The target is a lipocalin/cytosolic fatty-acid binding domain-containing protein from a Gammaproteobacteria bacterium. Its site is mostly β-strand, with a hydrophobic patch bordered by charged and polar side chains, and an 89-residue minibinder lays two helices against it. All structures and effects described here are computed, and none comes from a binding measurement.

Target sequence: MTNLRGTWYAVGVSGDTQAGQMDETVRCKIVVSSTGAIPATGSSCYVRDYTGLSTKSIPSGSLSVSSACAVTGSLRMCQSGTCDTFRVQHAQMAKDYFTFTLVGYYLSDPDVVAFLDVVKQ

Starting binder: MLLKFDDEDFLLFILERLLEQVLELADEMSSEAAVRAMERRALDIVDVLASSYVKGMDDPDEKRRFKREEKRDFLEKFRREFRRRKRRR

Co-folded model of the target and the binder:
């Protein structure tokens, strides 16, 4: 285990790089257990695109941090009964263990990416 | 990450939507320290987006001025709106 236990707030942008647009904004609340696992409840993201605001639940996943301050893992995200896995591609924890940056992508469409900044509650 | 920010109007549009998300998140936070940390993180995102837009410019002074002004404007709007929301609570 690592220093990721707790509640984290994230904000950033996402979009389909094949279309050349990062046209979504995102905010999230992410709860991480003492093992690094994401509990079934408590975590979600709100995504704003041109059609409006939508909510993705995060029923599972895991995050961990290495001694080199790299954050790795994945989040299972579901919307309207359709689920996908968001994979952390690159993430770097600050030495105070209160913030990290994150770039990730969705397994079902790796051209859909997100850039998030994350702060511990 | 491929960003399409060669259009200033699109950049300003996405920054306004980012401001909304940051304000909603800050309203959920329980401490001033967490809000200040989120404020700094949001400015990092603004810097990344503005940097993608200005990379087509030739003049390094113009690039620096644009990025500085966008971050200042974002921060000013955030603080004004956050104070307004706290008064109404």
């Amino acid at each position: 285990m690592t220093n990721l236990r707790g509640t984290w707030y994230a904000v950033g942008v996402s979009g389909d790089t094949q279309a050349g647009q990062m046209d979504e904004t995102v905010r999230c609340k992410i709860v991480v257990s003492s093992t690094g696992a994401i509990p079934a409840t408590g975590s979600s993201c709100y995504v704003r695109d041109y059609t409006g605001l939508s909510t993705k639940s995060i029923p599972s996943g895991s995050l961990s941090v290495s001694s080199a301050c790299a954050v790795t893992g994945s989040l299972r995200m579901c919307q309207s009964g359709t689920c996908d896995t968001f994979r952390v591609q690159h993430a770097q924890m600050a030495k105070d263990y209160f913030t990290f940056t994150l770039v990730g992508y969705y397994l079902s469409d790796p051209d859909v990416v997100a850039f998030l900044d994350v702060v511990k509650q | 990450m491929l960003l399409k920010f060669d259009d200033e109007d699109f950049l300003l549009f996405i920054l306004e939507r980012l401001l909304e998300q940051v304000l909603e998140l800050a309203d959920e936070m329980s401490s001033e320290a967490a809000v200040r940390a989120m404020e700094r993180r949001a400015l990092d995102i603004v810097d990344v987006l503005a940097s993608s837009y200005v990379k087509g410019m030739d003049d390094p002074d113009e690039k620096r001025r644009f990025k500085r002004e966008e971050k200042r404007d974002f921060l000013e709007k955030f603080r004004r709106e956050f104070r307004r929301r706290k008064r109404r609570r």

At the outset, the binder's first helix runs past target Asp23, Thr25 and Arg27, while the second covers target Val11, Phe115, Asp117 and Val119. Each step modifies the working design, the best so far, and is judged against it.

The first step, F5N, is predicted to be helpful and enters the working design. Neither phenylalanine nor asparagine at this position in the binder's N-terminal loop keeps a steady hold on the target, so contacts do not explain the gain.

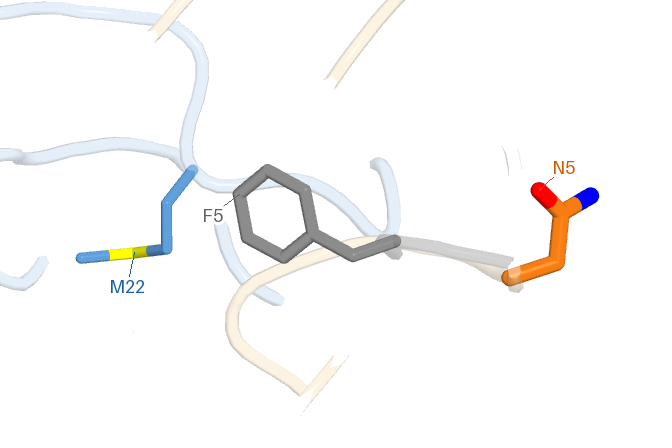
F5N near target Met22, with the old side chain gray, the new one orange and target residues blue. Throughout, dashed lines are the polar contacts of just the one model drawn; the text counts only contacts that most of the models share.

With Q21D, predicted binding is weaker, and glutamine stays. From the first helix, binder Gln21 hydrogen-bonds to the backbone of target Thr25 and Tyr46, as well as to the Thr25 and Arg27 side chains. Aspartate keeps a bond to Thr25 and forms a salt bridge with Arg27, but loses the backbone bonds. The longer amide, which can both donate and accept, seems worth more than the added charge.

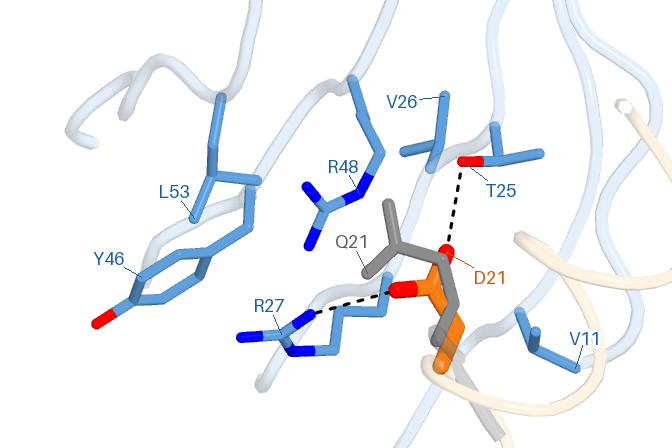
Q21D among target Thr25, Val26, Arg27 and Tyr46.

E24R ranks far lower and is dropped. Binder Glu24, on the same helix, lies against target Arg27, whereas the arginine variant cannot be placed reliably on the target. Repulsion between neighboring positive charges is a likely cause.

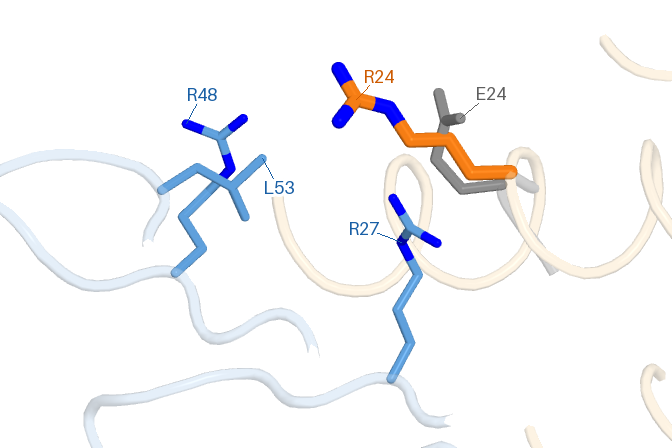
E24R with target Arg27, Arg48 and Leu53.

L25A gives a better predicted binder and is carried forward. The first-helix leucine rests on target Tyr9, Ala10, Val11 and Arg27; alanine only grazes that surface, while binder Met29 gains contact with target Val119. Removing bulk may let the surrounding residues settle more comfortably.

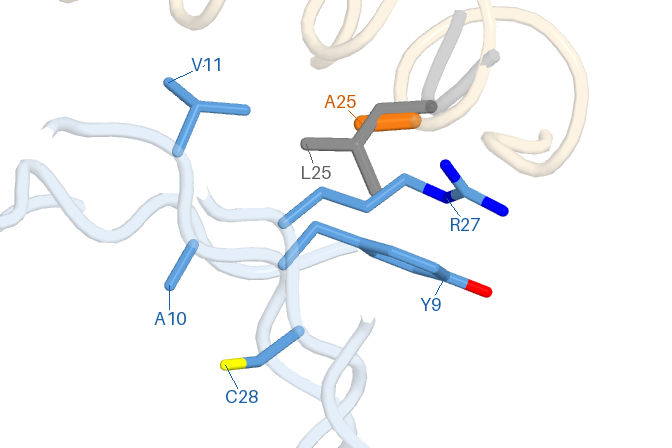
L25A facing target Tyr9, Ala10, Val11 and Arg27.

Together, L2V, F10W, I14L and L18I are computed to be unfavorable and are set aside. In the first helix, Trp10 trades target Asp23 for a hydrogen bond to target Gln21, Leu14 loses target Thr25, and Ile18 extends its contact from target Gly12 to Val13 and Thr25. Binder Val2, in the loop, makes only glancing contact. The loss cannot be assigned to any one change.

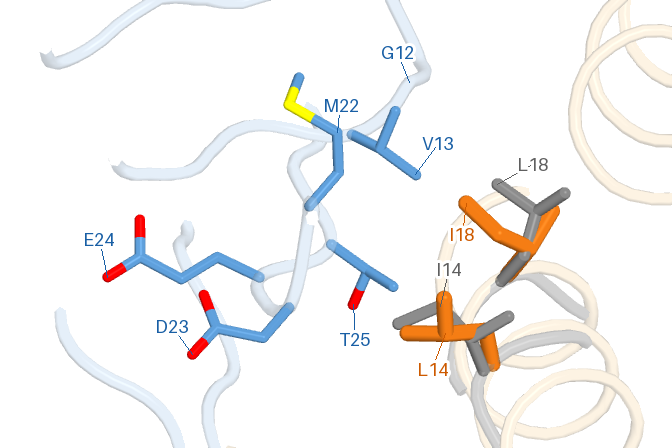
I14L and L18I near target Gly12, Val13, Asp23 and Thr25.

The combination K4Q, M29R, A37V and L49W is predicted to be very harmful and is discarded. No trustworthy complex emerges. Binder Met29, in the loop between the helices, normally sits on target Tyr9 and Val119, and Ala37 on Val119, while Lys4 and Leu49 hardly reach the target. Charge or extra bulk at that hydrophobic patch could be responsible, but the changes are not separated.

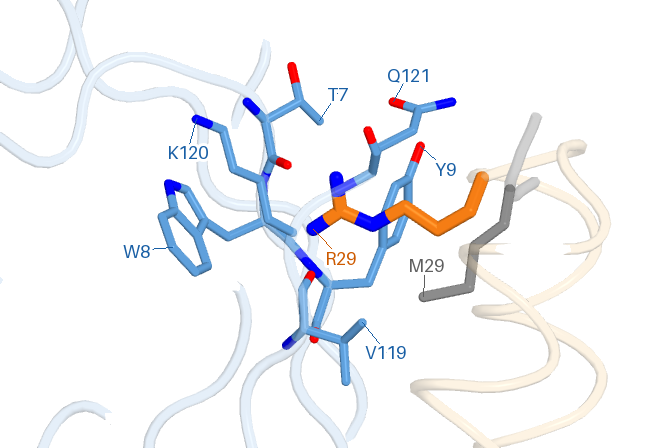
M29R, overlaid on the earlier pose, near target Tyr9, Val119 and Gln121.

Next come L2Y, I14T, E28G and V48I, which rank much lower as a set and are not kept. Binder Tyr2 finds no stable partner, and Thr14 gives up most of isoleucine's contact with target Asp23 and Thr25. Gly28 makes backbone hydrogen bonds but has no side chain to lay on target Tyr9, and it may loosen the first helix. Closer packing of binder Ile48 on target Phe115 evidently does not compensate.

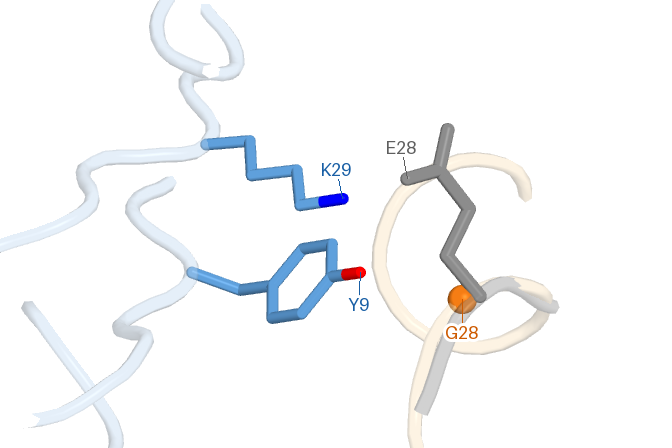
E28G with target Tyr9 and Lys29.

M38Q yields a far poorer predicted binder, so methionine remains. From the second helix, Met38 covers target Tyr9, Val11 and Val119. Glutamine keeps the valines but loses the tyrosine, and its polar amide is probably ill suited to such greasy surroundings.

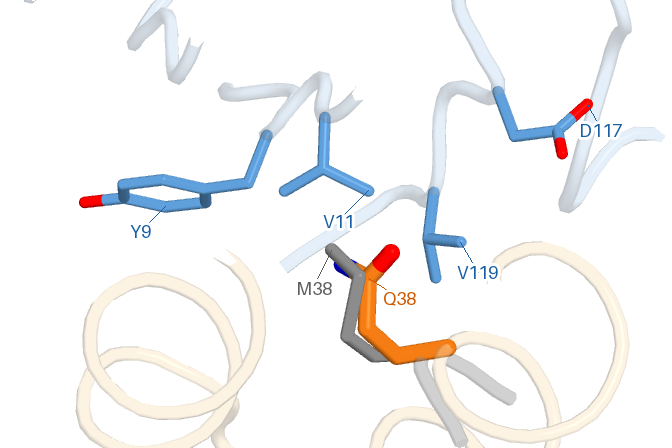
M38Q opposite target Tyr9, Val11 and Val119.

K4R is predicted to be harmless but brings no gain, and lysine is retained. In this loop position, lysine brushes target Gln21, and arginine brushes that residue and Gly20. Exchanging one long, positive side chain for another alters little.

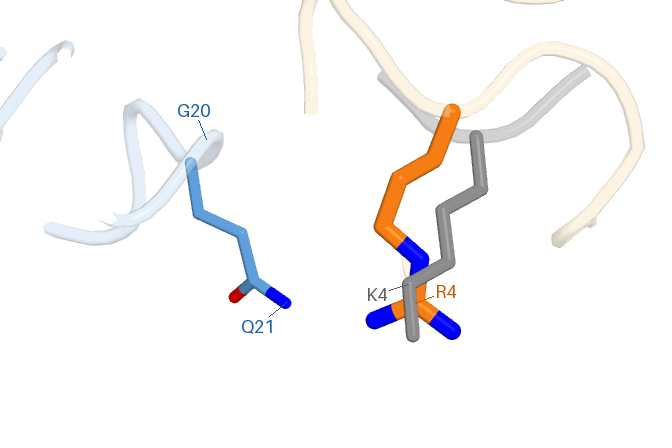
K4R beside target Gly20 and Gln21.

Predicted binding is much weaker with I14L, Q21R, M29V and I45F, which are all left behind. The model finds no convincing arrangement for the pair. Arginine would displace binder Gln21's hydrogen-bond network and approach target Arg27, while phenylalanine could crowd target Val11 and Asp117, where binder Ile45 sits. Both are plausible causes, though neither is isolated.

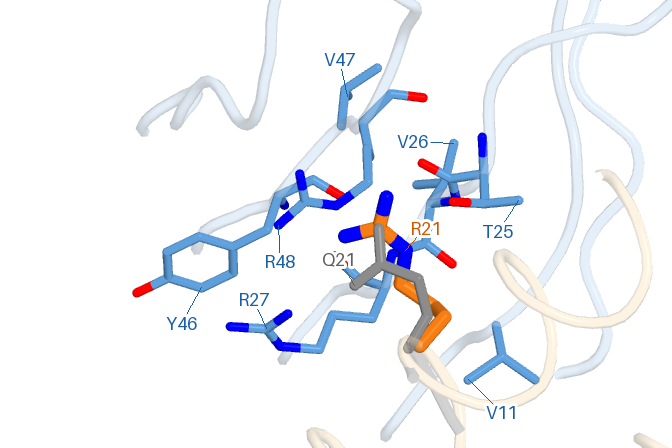
Q21R, superimposed on the earlier pose, with target Thr25, Arg27 and Tyr46.

F10Y, E24D, M29F and R41K together rank lower, leaving the working design as it is. Binder Tyr10 bonds to the backbone of target Met22, Asp24 forms a salt bridge with target Arg27, and Phe29 adds contact with target Gln121. On the second helix, Lys41 preserves arginine's salt bridge to target Asp117 and bonds to Thr101, but leaves Val119. Binder Ser30 and Ala34 also lose target Gln121. Attractive new contacts do not guarantee a better overall prediction.

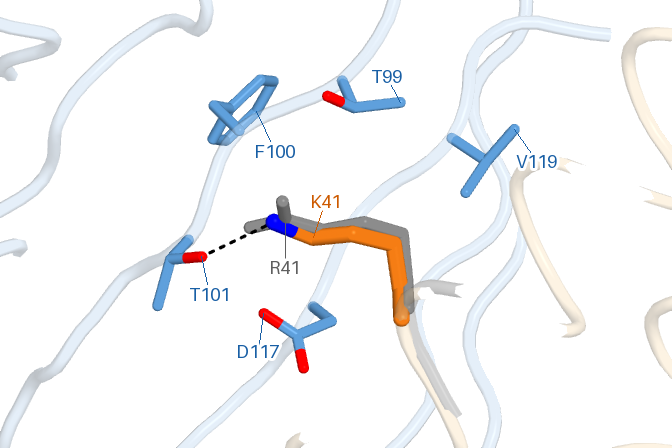
R41K near target Thr99, Thr101, Asp117 and Val119.

The set R17S, V22N, A37R and I45Q is computed to be favorable, and all four join the working design. In the first helix, Ser17 hydrogen-bonds to target Thr25, replacing an arginine that bonded to the Asp49 backbone but lay against the target's positive Arg48. Binder Asn22 stays on target Val11, as valine did. In the second helix, Arg37 reaches target Phe98 and Thr99 and forms a salt bridge with Asp96, where alanine touched Val119. Binder Gln45 adds hydrogen bonds to target Asp117 and the Val11 backbone, which isoleucine's side chain cannot make. Better polar pairing may explain the gain, but the credit belongs to the group.

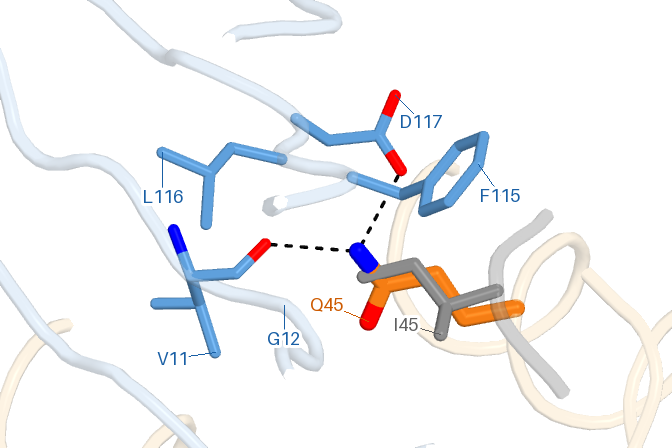
I45Q with target Val11, Gly12 and Asp117.

E20Y is computed to be neutral and is not adopted. The first-helix glutamate by now scarcely meets target Arg48. Tyrosine lies against that arginine, and binder Glu16 gains a salt bridge to it, with no net benefit.

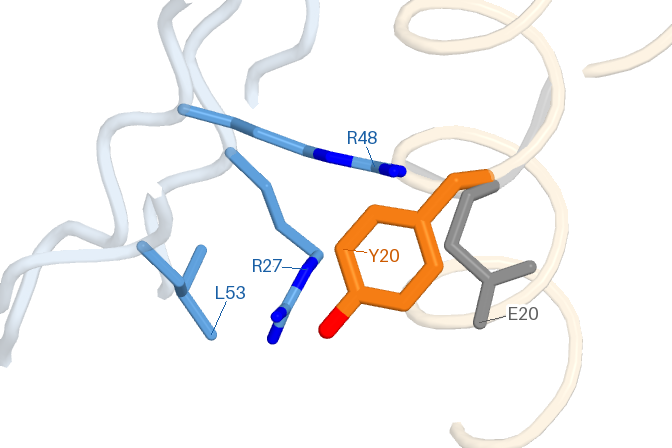
E20Y near target Arg27, Arg48 and Leu53.

Tried on the updated working design, M38Q again ranks far lower and is rejected. Here binder Met38 only skims target Val119, and glutamine lightly touches Tyr9, Val11 and Val119, so lost direct packing explains little. Elsewhere, binder Arg37 loses its salt bridge and Lys4 its backbone bond to target Gly20. Methionine may help hold the binder in a shape that fits the site.

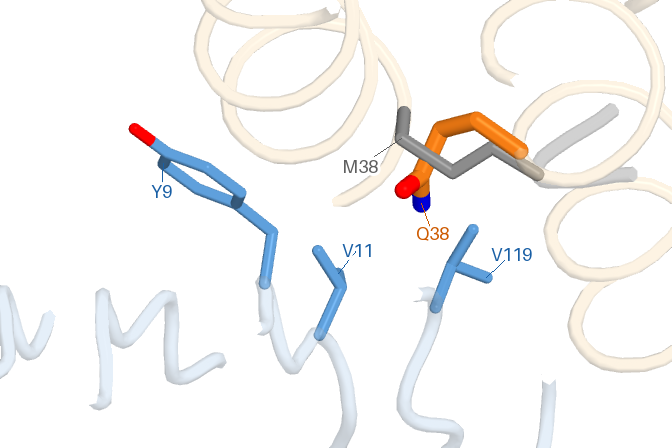
M38Q with target Tyr9, Val11 and Val119.

K4I, L18F, N22D and R37W make a much poorer predicted binder and go no further. The variant has no dependable docked position. Binder Leu18 fits against target Gly12 and Thr25, where a ring might crowd, and Asp22 would put a charge beside target Val11. Tryptophan also cannot replace binder Arg37's salt bridge. Which matters most is unresolved.

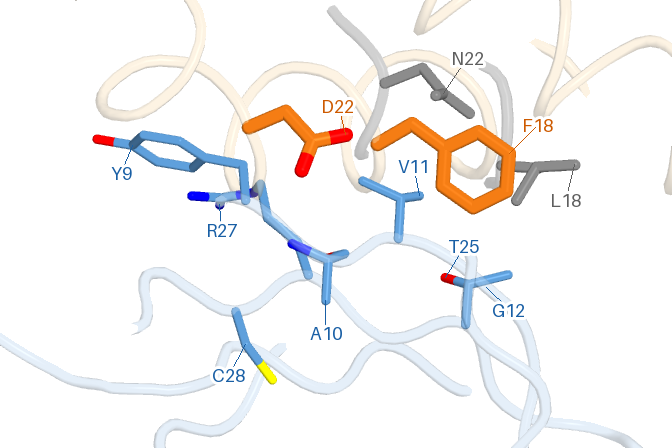
L18F and N22D, placed on the earlier pose, near target Val11, Gly12 and Thr25.

M1L leaves the ranking about level, and methionine stays at the N-terminus. Leucine keeps the contact with target Phe115 but not Val13. Binder Lys4's backbone bond and Arg37's salt bridge disappear too, suggesting that neither is indispensable.

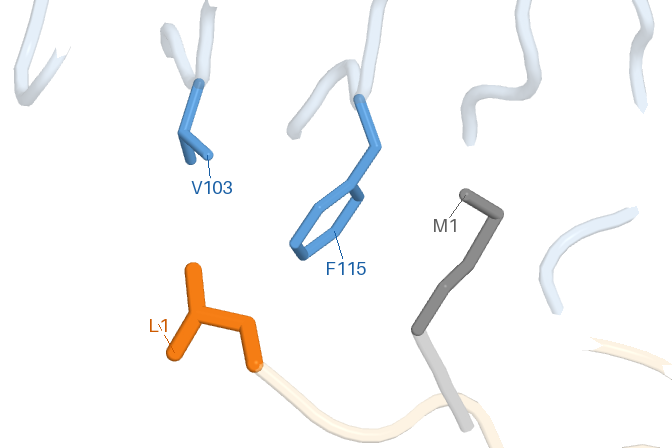
M1L near target Val103 and Phe115, with the old binder overlaid on the new pose.

S31L is computed to be strongly unfavorable and is not taken up. Binder Ser31 makes only slight contact with target Gln121, yet with leucine the complex can no longer be modelled with confidence. Contacts do not account for this; serine may support the turn between the helices.

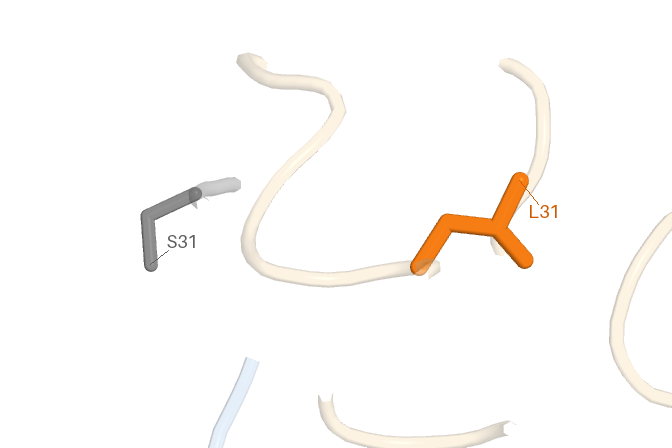
S31L set on the earlier pose, with no target residue close enough to be drawn.

The best design overall carries F5N, R17S, V22N, L25A, A37R and I45Q. It ranks far higher than the start, and its interface is predicted with confidence.

Final binder: MLLKNDDEDFLLFILESLLEQNLEAADEMSSEAAVRRMERRALDQVDVLASSYVKGMDDPDEKRRFKREEKRDFLEKFRREFRRRKRRR

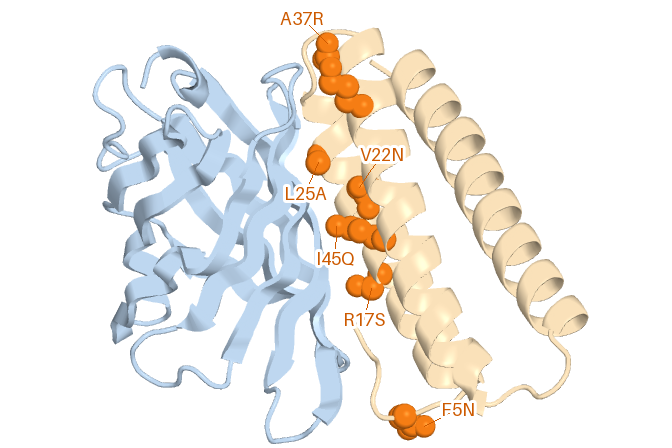
The final complex, with the target pale blue, the binder pale orange and side chains that differ from the start as orange spheres.

For this target, the predictions favor a binder with glutamine at 21 to bond with target Thr25, Arg27 and the Tyr46 backbone, and glutamate at 24 beside Arg27. At the hydrophobic patch of target Tyr9, Val11 and Val119, they favor a small alanine at 25 and methionine at 38. Binder Met29 also covers this patch, while Phe10, Ile14 and Leu18 line the stretch around target Asp23, Thr25 and Gly12, though none of these is tested alone. Binder Arg41 pairs with target Asp117. Ser17, Asn22, Arg37 and Gln45 are favored as a set, bringing polar partners to target Thr25, Asp96, Asp117 and the Val11 backbone.

Binder positions 1, 4 and 20 tolerate the replacements tried singly, and asparagine is preferred to phenylalanine at 5. The predictions argue against aspartate at 21, a positive charge at 24, a polar amide at 38 and leucine in place of the loop serine at 31.